Side-chain replacements in an antibody Fv modeled against a digenean TPR domain-containing protein

Target, a TPR_REGION domain-containing protein from Digenea (possibly a single domain of it): RAAFYQNRAAAKENQRQYESAIEDCSLALSLTPHYLKALNRRAHLYEKLKKWDECLLDMTACCIFEKFKNADNIVFMDQVLKTIGQLKAQEERSKLLHELPSASFIRNYLR

Starting binder, an antibody Fv with heavy and light variable domains: VH: EVQLVESGGGLVQPGGSLRLSCAASGFTLNDYVMHWVRQSPGKGLEWVARIIPKYGNTRYADSVKGRFTISADTSKNTAYLQMNSLRAEDTAIYYCSRAYNTSRKGMGYWGQGTLVTVSS VL: DIQMTQSPILLSASVGDRVTITCRASQDIDDYLAWYQQRTNGSPRLLIYSTDDLASGVPSRFSGSRSGTDFTLTISSLQPEDIADYYCQQRYGSSGTFGAGTKVEIK

Predicted starting complex, target first:
Amino acid sequence: RAAFYQNRAAAKENQRQYESAIEDCSLALSLTPHYLKALNRRAHLYEKLKKWDECLLDMTACCIFEKFKNADNIVFMDQVLKTIGQLKAQEERSKLLHELPSASFIRNYLR
Amino acid sequence: EVQLVESGGGLVQPGGSLRLSCAASGFTLNDYVMHWVRQSPGKGLEWVARIIPKYGNTRYADSVKGRFTISADTSKNTAYLQMNSLRAEDTAIYYCSRAYNTSRKGMGYWGQGTLVTVSS
Amino acid sequence: DIQMTQSPILLSASVGDRVTITCRASQDIDDYLAWYQQRTNGSPRLLIYSTDDLASGVPSRFSGSRSGTDFTLTISSLQPEDIADYYCQQRYGSSGTFGAGTKVEIK
């Protein structure tokens, strides 16, 4: 039964067994895909583990099932999007810096 | 540490106006949903208004619609409640509260409240 | 608009008693129900969110449950520090309406 797995996930979350709690949320969702309580829990667990892409998918599903009428979930979804965007921007800036030629390279090239 | 500090309460005559402030620290206001909740004798806790500062989206209780305006200044990390056309029944302690970032979690952070008294 | 009907208004019990407070939602709100405690001269304190999840630092004697649109807060063994007002709040809509409250006192 889906509620059994969701309740076991809650107990595991309280014991800070986050990966195992996610597995139980996933089992609950395999039985009842529209189970908002399990979706919300798994999104929060993914947030704790900084798994932002997985968190976004679960929170987006919540918002869709709620027909975007729940303002708190929309704000959270946007916060996760902002975090993903910031992380991707930092990654792109780091790549750009590593790809920039050194001052010595440029001096040598111009000679 | 998350903190919310309300200010601006006081004594005001019926028909008057007052602006409440909710100074937030320990988090970025623009990332949350901010609420005003009031408490008067005989009514308990009554939700008043909320704002999603990022979008400027607001909602109001029917009892205050048209008279109160919730707003936010993200540069000052402060939410406001402008109260116009005040009535005796608006007398209450006004709390600001931050809703956690999902509806799953409820209102985990509350200020200490500011008293508004509407009386002749 | 989602109405929250809370009962009883006043609850007198002895230390050690199991006490229950009930809230009925006027429509299905799924699990989006929170419970708050407010002691004399204090601000509200979140006890329970999502029907049955305890907030940080809340003693395990507090629990929540749901049957359809009926929600229950239970204190398994009432303690003197549990003298307070208790409120439910629906969190399904953006408005966040509260029940009228329950005053818990020691007889």

The site is mostly helical. The target's helices supply Asn7, Ala10, Leu36, Lys37, Asn40, Arg41, His44, Glu66, Ala71, Asp72, Asn73, Val75, Phe76, Asp78 and Gln79, and its loops add Tyr35, Lys69 and Asn70. All structures here are computed models, and the binding outcomes are predictions drawn from them rather than measurements. Numbering is sequential along each chain. Binder residues are labeled heavy or light, and unlabeled residues belong to the target.

In the starting complex, the light chain lies against Leu36, Lys37, Asn40, Arg41 and Glu66 and forms a salt bridge to Asp72. The heavy chain covers much of the stretch from Asn70 to Lys82, and its CDR-H3 also reaches Glu13, Asn40 and His44. Each step modifies the best design so far, called the parent, and is compared with it.

The first step changes heavy Val33 to Pro in CDR-H1 and light Tyr92 to Phe in CDR-L3. Versus the parent, this variant is predicted to be the weaker binder, and it is dropped. In the parent, heavy Val33 rests against Val75, while light Tyr92 only grazes Lys69 and Asn70. The variant cannot be placed reliably on the target, so its contacts are unknown. Proline constrains the backbone and phenylalanine lacks the tyrosine hydroxyl, but the effects of the two replacements cannot be separated.

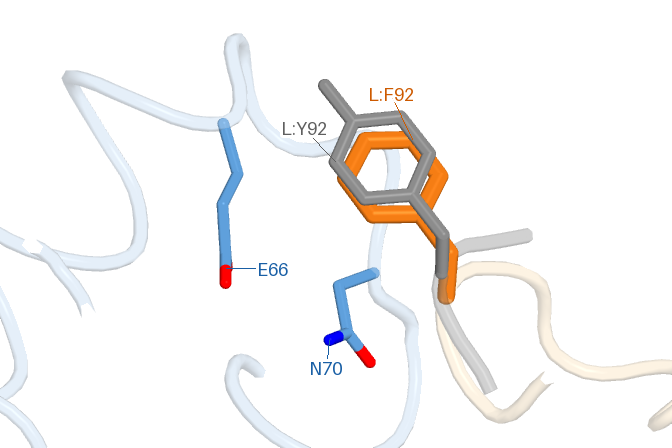
Light Tyr92 to Phe, with the old side chain in gray, the new one in orange, and target residues Glu66 and Asn70 in blue. Dashes in these pictures mark polar contacts in a single prediction; the text goes by what most predictions agree on, which may be fewer bonds.

The next step, light Ser94 to Glu in CDR-L3, gives what is predicted to be a far better binder, and this becomes the parent. The serine hardly reaches Lys69, whereas the longer glutamate lies against it. An acidic side chain plausibly suits a lysine neighbor, although the model shows packing and no salt bridge. Elsewhere, heavy Val33 gains contact with Ala71 and Asp72, and heavy Arg104 gains a hydrogen bond to Asn40, while heavy Asn101 and heavy Thr102 cease to pack against Phe76. Some of the benefit may therefore come from a shift in how the Fv sits.

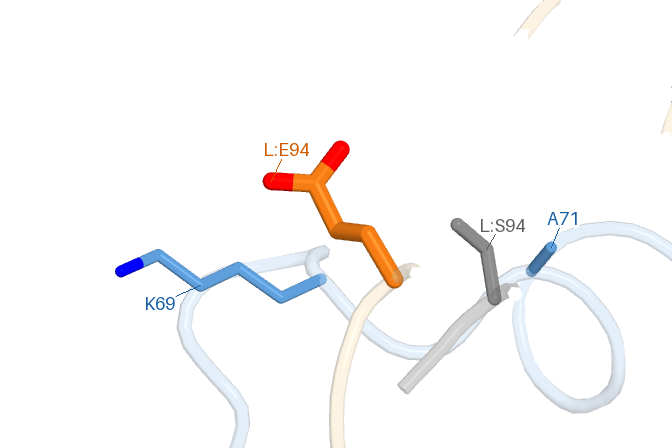
Light Ser94 to Glu, shown with target Lys69 and Ala71.

With light Asp53 changed to Glu in CDR-L2, predicted binding weakens sharply, and the parent is retained. The aspartate forms salt bridges with both Lys37 and Arg41. Glutamate keeps the charge and adds just one methylene group, yet the variant has no dependable modeled position on the target. The likely inference is that this basic pair needs a carboxylate at a particular distance from the binder's backbone.

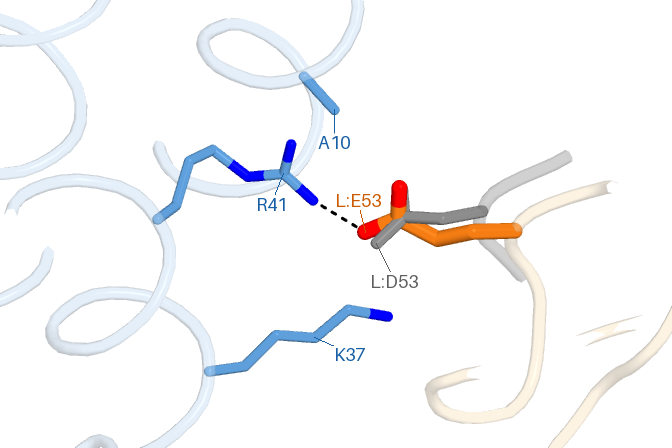
Light Asp53 to Glu, shown with target Ala10, Lys37 and Arg41.

Carrying heavy Ser103 to Asp in CDR-H3, the binder is expected to bind far worse than the parent, and the replacement is discarded. The serine brushes His44 and Phe76, and the aspartate brushes only His44. Heavy Arg104 loses its hydrogen bond and packing with Asn40, which bonds to heavy Lys105 instead, and heavy Val33 loses Asp72. The added charge finds no salt-bridge partner and may unsettle the loop, since a carboxylate is costly to withdraw from water without one.

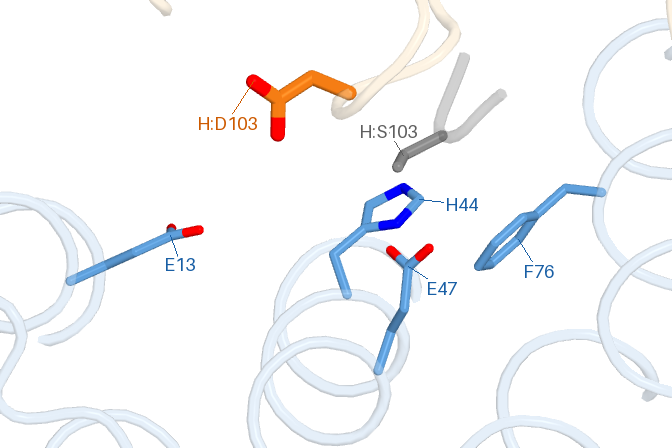
Heavy Ser103 to Asp, shown with target Glu13, His44, Glu47 and Phe76.

The variant with light Gly93 to Asp in CDR-L3 is compared with the parent next. Its predicted binding is far worse, and it is set aside. The glycine makes only marginal contact with Lys69, and the variant yields no trustworthy complex, so contacts do not explain the result. The loop may need the small size or backbone freedom of glycine. The gain from an acid at the adjacent light position 94 does not carry over.

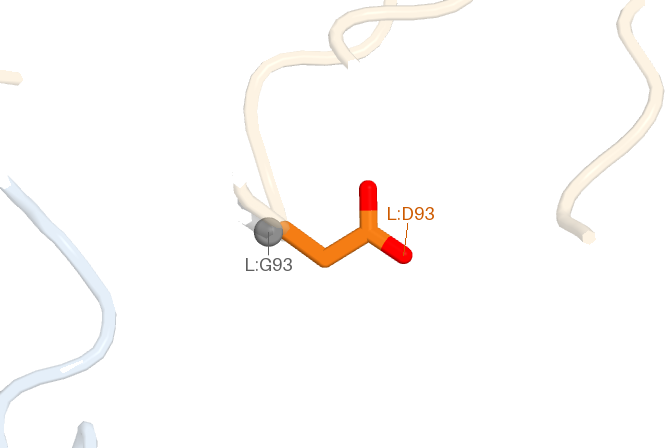
Light Gly93 to Asp, with no target residue near enough to be drawn.

The following step combines light Tyr32 to His in CDR-L1 with light Gly93 to Trp. Against the parent, the double variant is probably much the weaker binder, and neither replacement is kept. Light Tyr32 lies against Leu36 and Glu66 and forms hydrogen bonds to Asn40 and Glu66. Histidine has a shorter reach, and tryptophan puts a large ring system where the glycine only skims Lys69. The variant's placement is too uncertain to read contacts from, and either change could account for the loss.

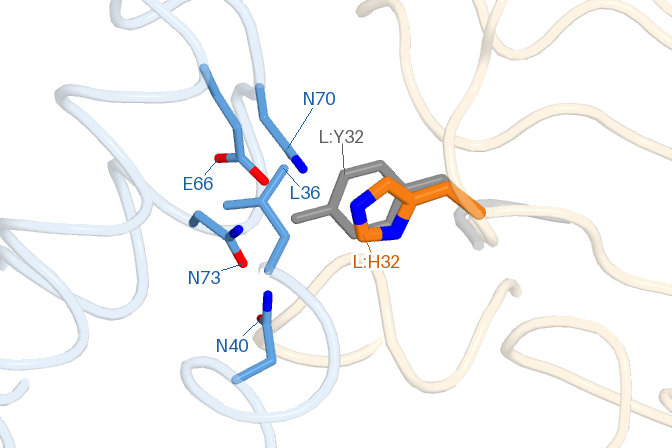
Light Tyr32 to His, shown with target Leu36, Asn40, Glu66, Asn70 and Asn73.

In CDR-H2, heavy Arg50 to Lys is predicted to give a far worse binder, so the parent stands. The arginine has only a glancing contact with Ala71, and the lysine variant does not settle into a credible binding position. So slight a contact does not account for the result. Because the charge is preserved, the guanidinium group may have a role in supporting the binder's own loops, though this is conjecture.

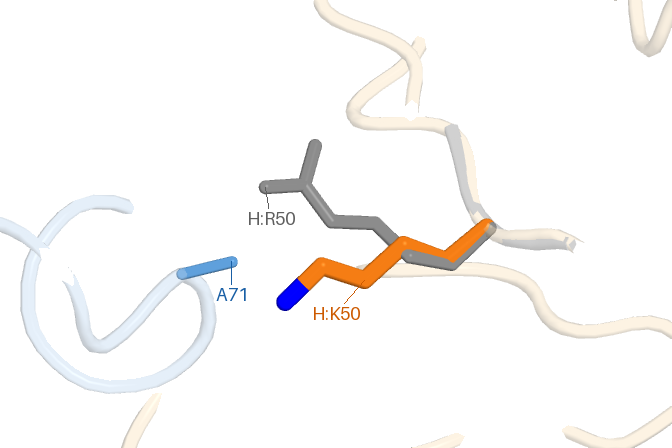
Heavy Arg50 to Lys, with the variant superimposed on the parent's pose and target Ala71 drawn.

With light Tyr32 changed to Asn, modeled binding falls steeply, and the replacement is rejected. The asparagine has no persistent contact with the target, so the tyrosine's packing against Leu36 and Glu66 and its hydrogen bonds to Asn40 and Glu66 are all gone. Heavy Arg104 leaves Asn40 for His44 and a salt bridge with Glu13, heavy Lys105 pairs with Glu66, and heavy Val33 loses Asp72. The new salt bridges apparently cannot make up for the missing ring and hydroxyl.

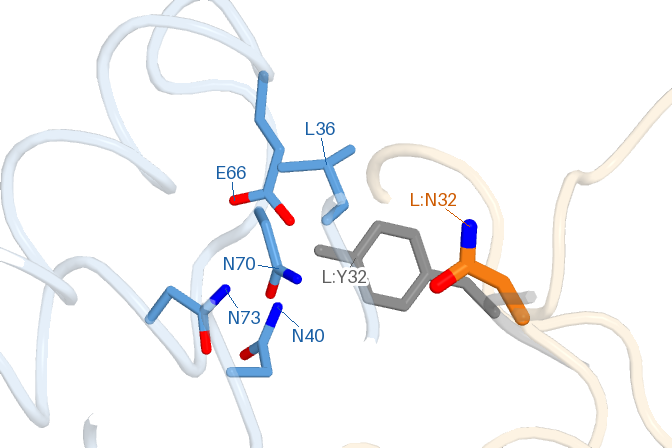
Light Tyr32 to Asn, shown with target Leu36, Asn40, Glu66, Asn70 and Asn73.

Carrying light Tyr32 to Gln, the binder is also predicted to bind far worse than the parent, which is kept. Glutamine is longer than asparagine, but it only grazes Asn70 and recovers none of the tyrosine's contacts. Light Asp30 loses Leu36, heavy Val33 loses Asp72, and Lys37 trades its salt bridge with light Asp53 for one with light Asp31. The variants at this position together suggest that hydrogen-bonding ability is insufficient, and that the site favors a broad ring holding a polar group at tyrosine's reach.

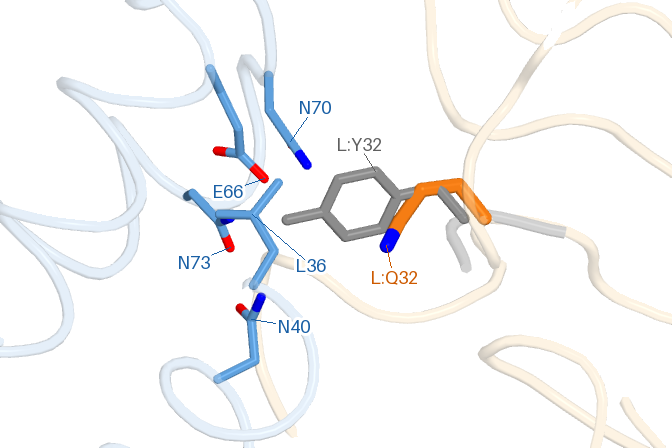
Light Tyr32 to Gln, shown with target Leu36, Asn40, Glu66, Asn70 and Asn73.

Light Asp30 to Gly, also in CDR-L1, is then assessed against the parent. Its computed binding is much worse, and it is not carried forward. The aspartate rests against Leu36, whereas glycine makes no lasting contact. Heavy Arg104 again gives up its hydrogen bond to Asn40 and engages Glu13 and His44. The loss may reflect the uncovered leucine, or greater flexibility in the loop that presents light Tyr32.

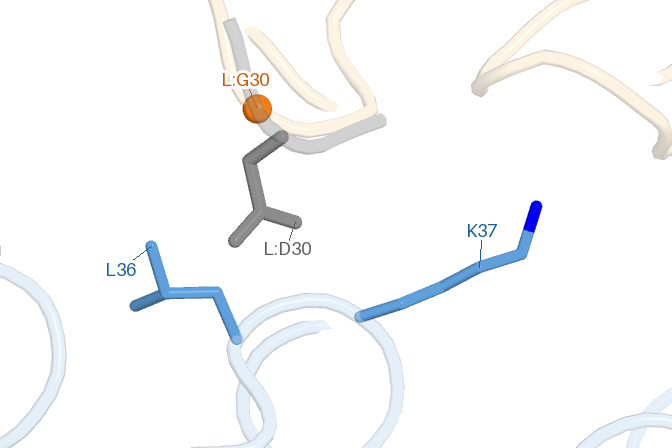
Light Asp30 to Gly, shown with target Leu36 and Lys37.

The next step pairs heavy Val33 to Ile with light Arg91 to Ser in CDR-L3. Relative to the parent, this variant is expected to be the weaker binder by a wide margin, and both replacements are dropped. Heavy Val33 fits against Ala71, Asp72 and Val75, and light Arg91 forms a salt bridge with Asp72. Serine cannot supply that charge, and isoleucine could crowd a close fit. No reliable complex emerges for the variant, and the loss cannot be assigned to either replacement alone.

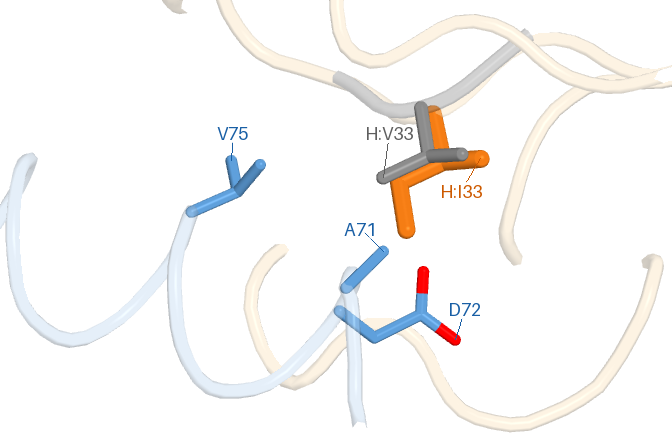
Heavy Val33 to Ile, with the variant superimposed on the parent's pose and target Ala71, Asp72 and Val75 drawn.

In CDR-H3, heavy Arg104 to Gln gives a better predicted binder, which becomes the parent. The arginine forms a hydrogen bond to Asn40 and lies against Asn40, Asp72 and Asn73, while the glutamine has no consistent target contact. Heavy Thr102 regains Phe76 and heavy Lys105 forms a hydrogen bond to Asn73, although heavy Val33 loses Asp72. The benefit therefore seems indirect. The arginine changes partners between models and sits near the like-charged Arg41 in the starting complex, so removing it may relieve repulsion and let neighboring residues settle.

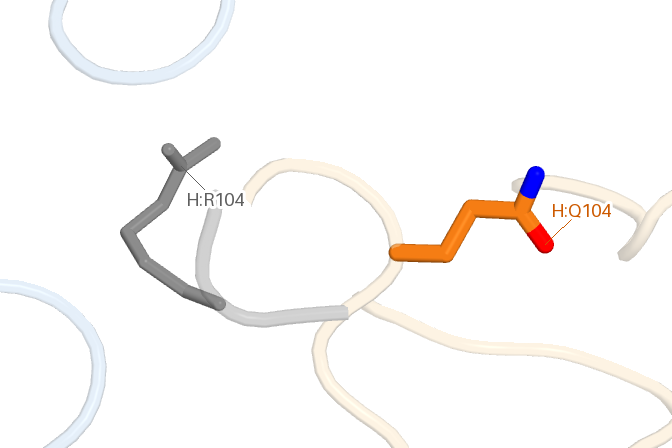
Heavy Arg104 to Gln, with the earlier binder superimposed on the new pose and no target residue near enough to be drawn.

With light Asp53 changed to Thr, binding is predicted to weaken greatly, and the parent is unchanged. Threonine loses the salt bridges to Lys37 and Arg41 and keeps no stable hold on the target. Light Ser50 also loses its backbone hydrogen bond to Lys37, which gains a salt bridge with light Asp31. In CDR-H3, heavy Ser103 shifts from His44 to Phe76, and heavy Thr102 gains Gln79. Since glutamate also fares badly here, the position appears to need both the charge and the short length of aspartate.

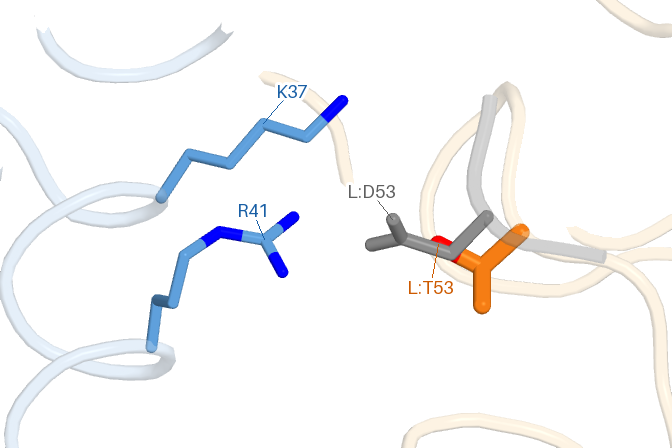
Light Asp53 to Thr, shown with target Lys37 and Arg41.

Carrying heavy Ala99 to Ile in CDR-H3, the binder is predicted to bind about as well as the parent, which stays in place. The alanine has no regular contact with the target, and the larger isoleucine reaches Asp72. However, heavy Asp31 loses its salt bridge to Lys82, and heavy Val33 loses Val75. The gain and the losses plausibly cancel.

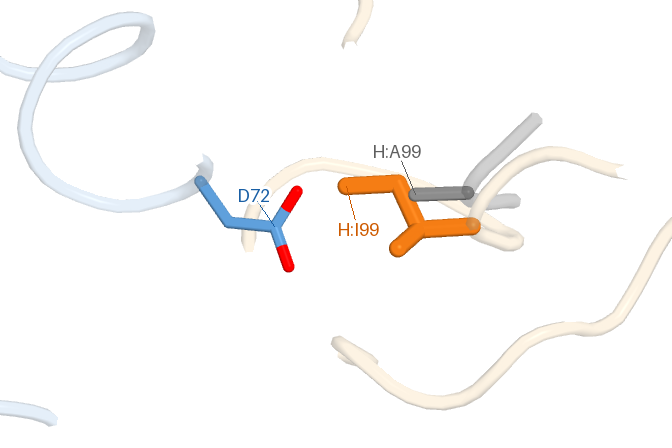
Heavy Ala99 to Ile, shown with target Asp72.

A variant combining heavy Ala99 to Ile with heavy Thr102 to Phe is compared with the same parent. Its predicted binding is better, and both replacements are kept. Heavy Ile99 again meets Asp72. Where the threonine rests only against Phe76, heavy Phe102 spreads across Asp72, Val75, Phe76 and Gln79, and its backbone forms a hydrogen bond to His44. Heavy Val33 regains Asp72, and light Ser50 adds a hydrogen bond to Lys37. As with isoleucine alone, heavy Asp31 loses Lys82 and heavy Val33 loses Val75.

Because the isoleucine is neutral by itself, the improvement points to the phenylalanine, whose ring probably buries the nonpolar surface of Val75 and Phe76 more fully than threonine can. The phenylalanine is not tested alone, so it may depend on the isoleucine.

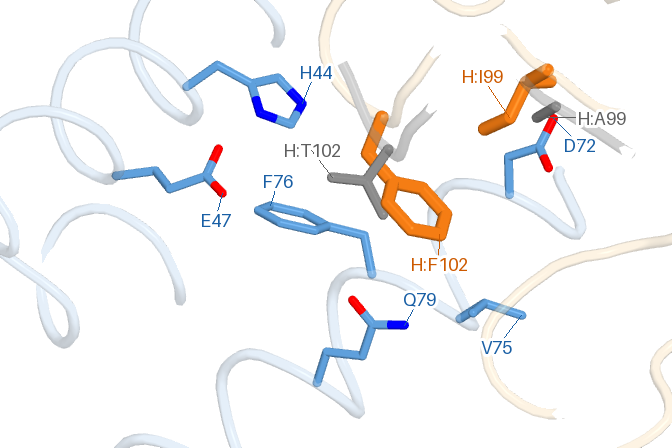
Heavy Thr102 to Phe and heavy Ala99 to Ile, shown with target His44, Glu47, Asp72, Val75, Phe76 and Gln79.

This last variant is the best design overall. It differs from the start by light Ser94 to Glu, heavy Arg104 to Gln, heavy Ala99 to Ile and heavy Thr102 to Phe. Its interface is modeled with confidence, and it is predicted to bind far better than the starting Fv.

Final binder: VH: EVQLVESGGGLVQPGGSLRLSCAASGFTLNDYVMHWVRQSPGKGLEWVARIIPKYGNTRYADSVKGRFTISADTSKNTAYLQMNSLRAEDTAIYYCSRIYNFSQKGMGYWGQGTLVTVSS VL: DIQMTQSPILLSASVGDRVTITCRASQDIDDYLAWYQQRTNGSPRLLIYSTDDLASGVPSRFSGSRSGTDFTLTISSLQPEDIADYYCQQRYGESGTFGAGTKVEIK

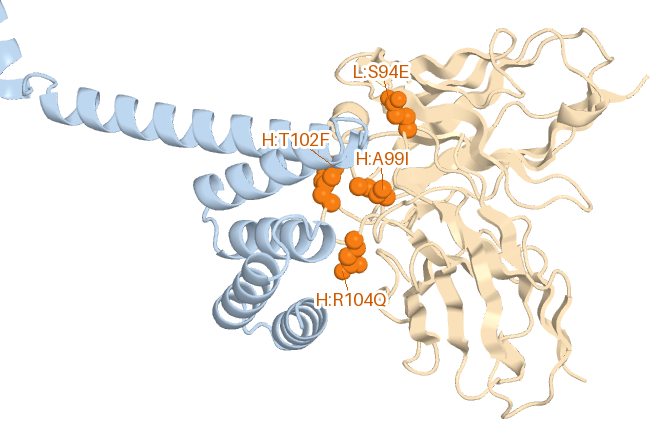
The whole final complex, with the target in pale blue, the binder in pale orange, and the side chains that differ from the start as orange spheres.

On the light chain, the predictions favor closely matched side chains. The target's Lys37 and Arg41 are best served by a short carboxylate at light position 53, with light Asp52 and light Ser50 also engaging Lys37. Leu36, Asn40 and Glu66 call for tyrosine at light position 32, and light Asp30 helps cover Leu36. Lys69 favors glutamate over serine at light position 94. Light Arg91 supplies a counter-charge to Asp72, though its contribution is not isolated.

On the heavy chain, the predictions favor an aromatic ring at position 102 over Val75 and Phe76, at least alongside heavy Ile99, and neutral glutamine over arginine at position 104. In the final model, heavy Lys105 forms hydrogen bonds to Asn40 and Asn73, heavy Val33 and heavy Ile52 cover Ala71, and heavy Tyr55 and the backbone of heavy Asp31 bond to Asp78 and Gln79, respectively. The predictions disfavor lengthening or neutralizing light Asp53, substituting an amide for light Tyr32, trimming light Asp30 to glycine, and placing aspartate at heavy position 103. They also favor leaving light Gly93 and heavy Arg50 intact, even though both have little direct contact with the target.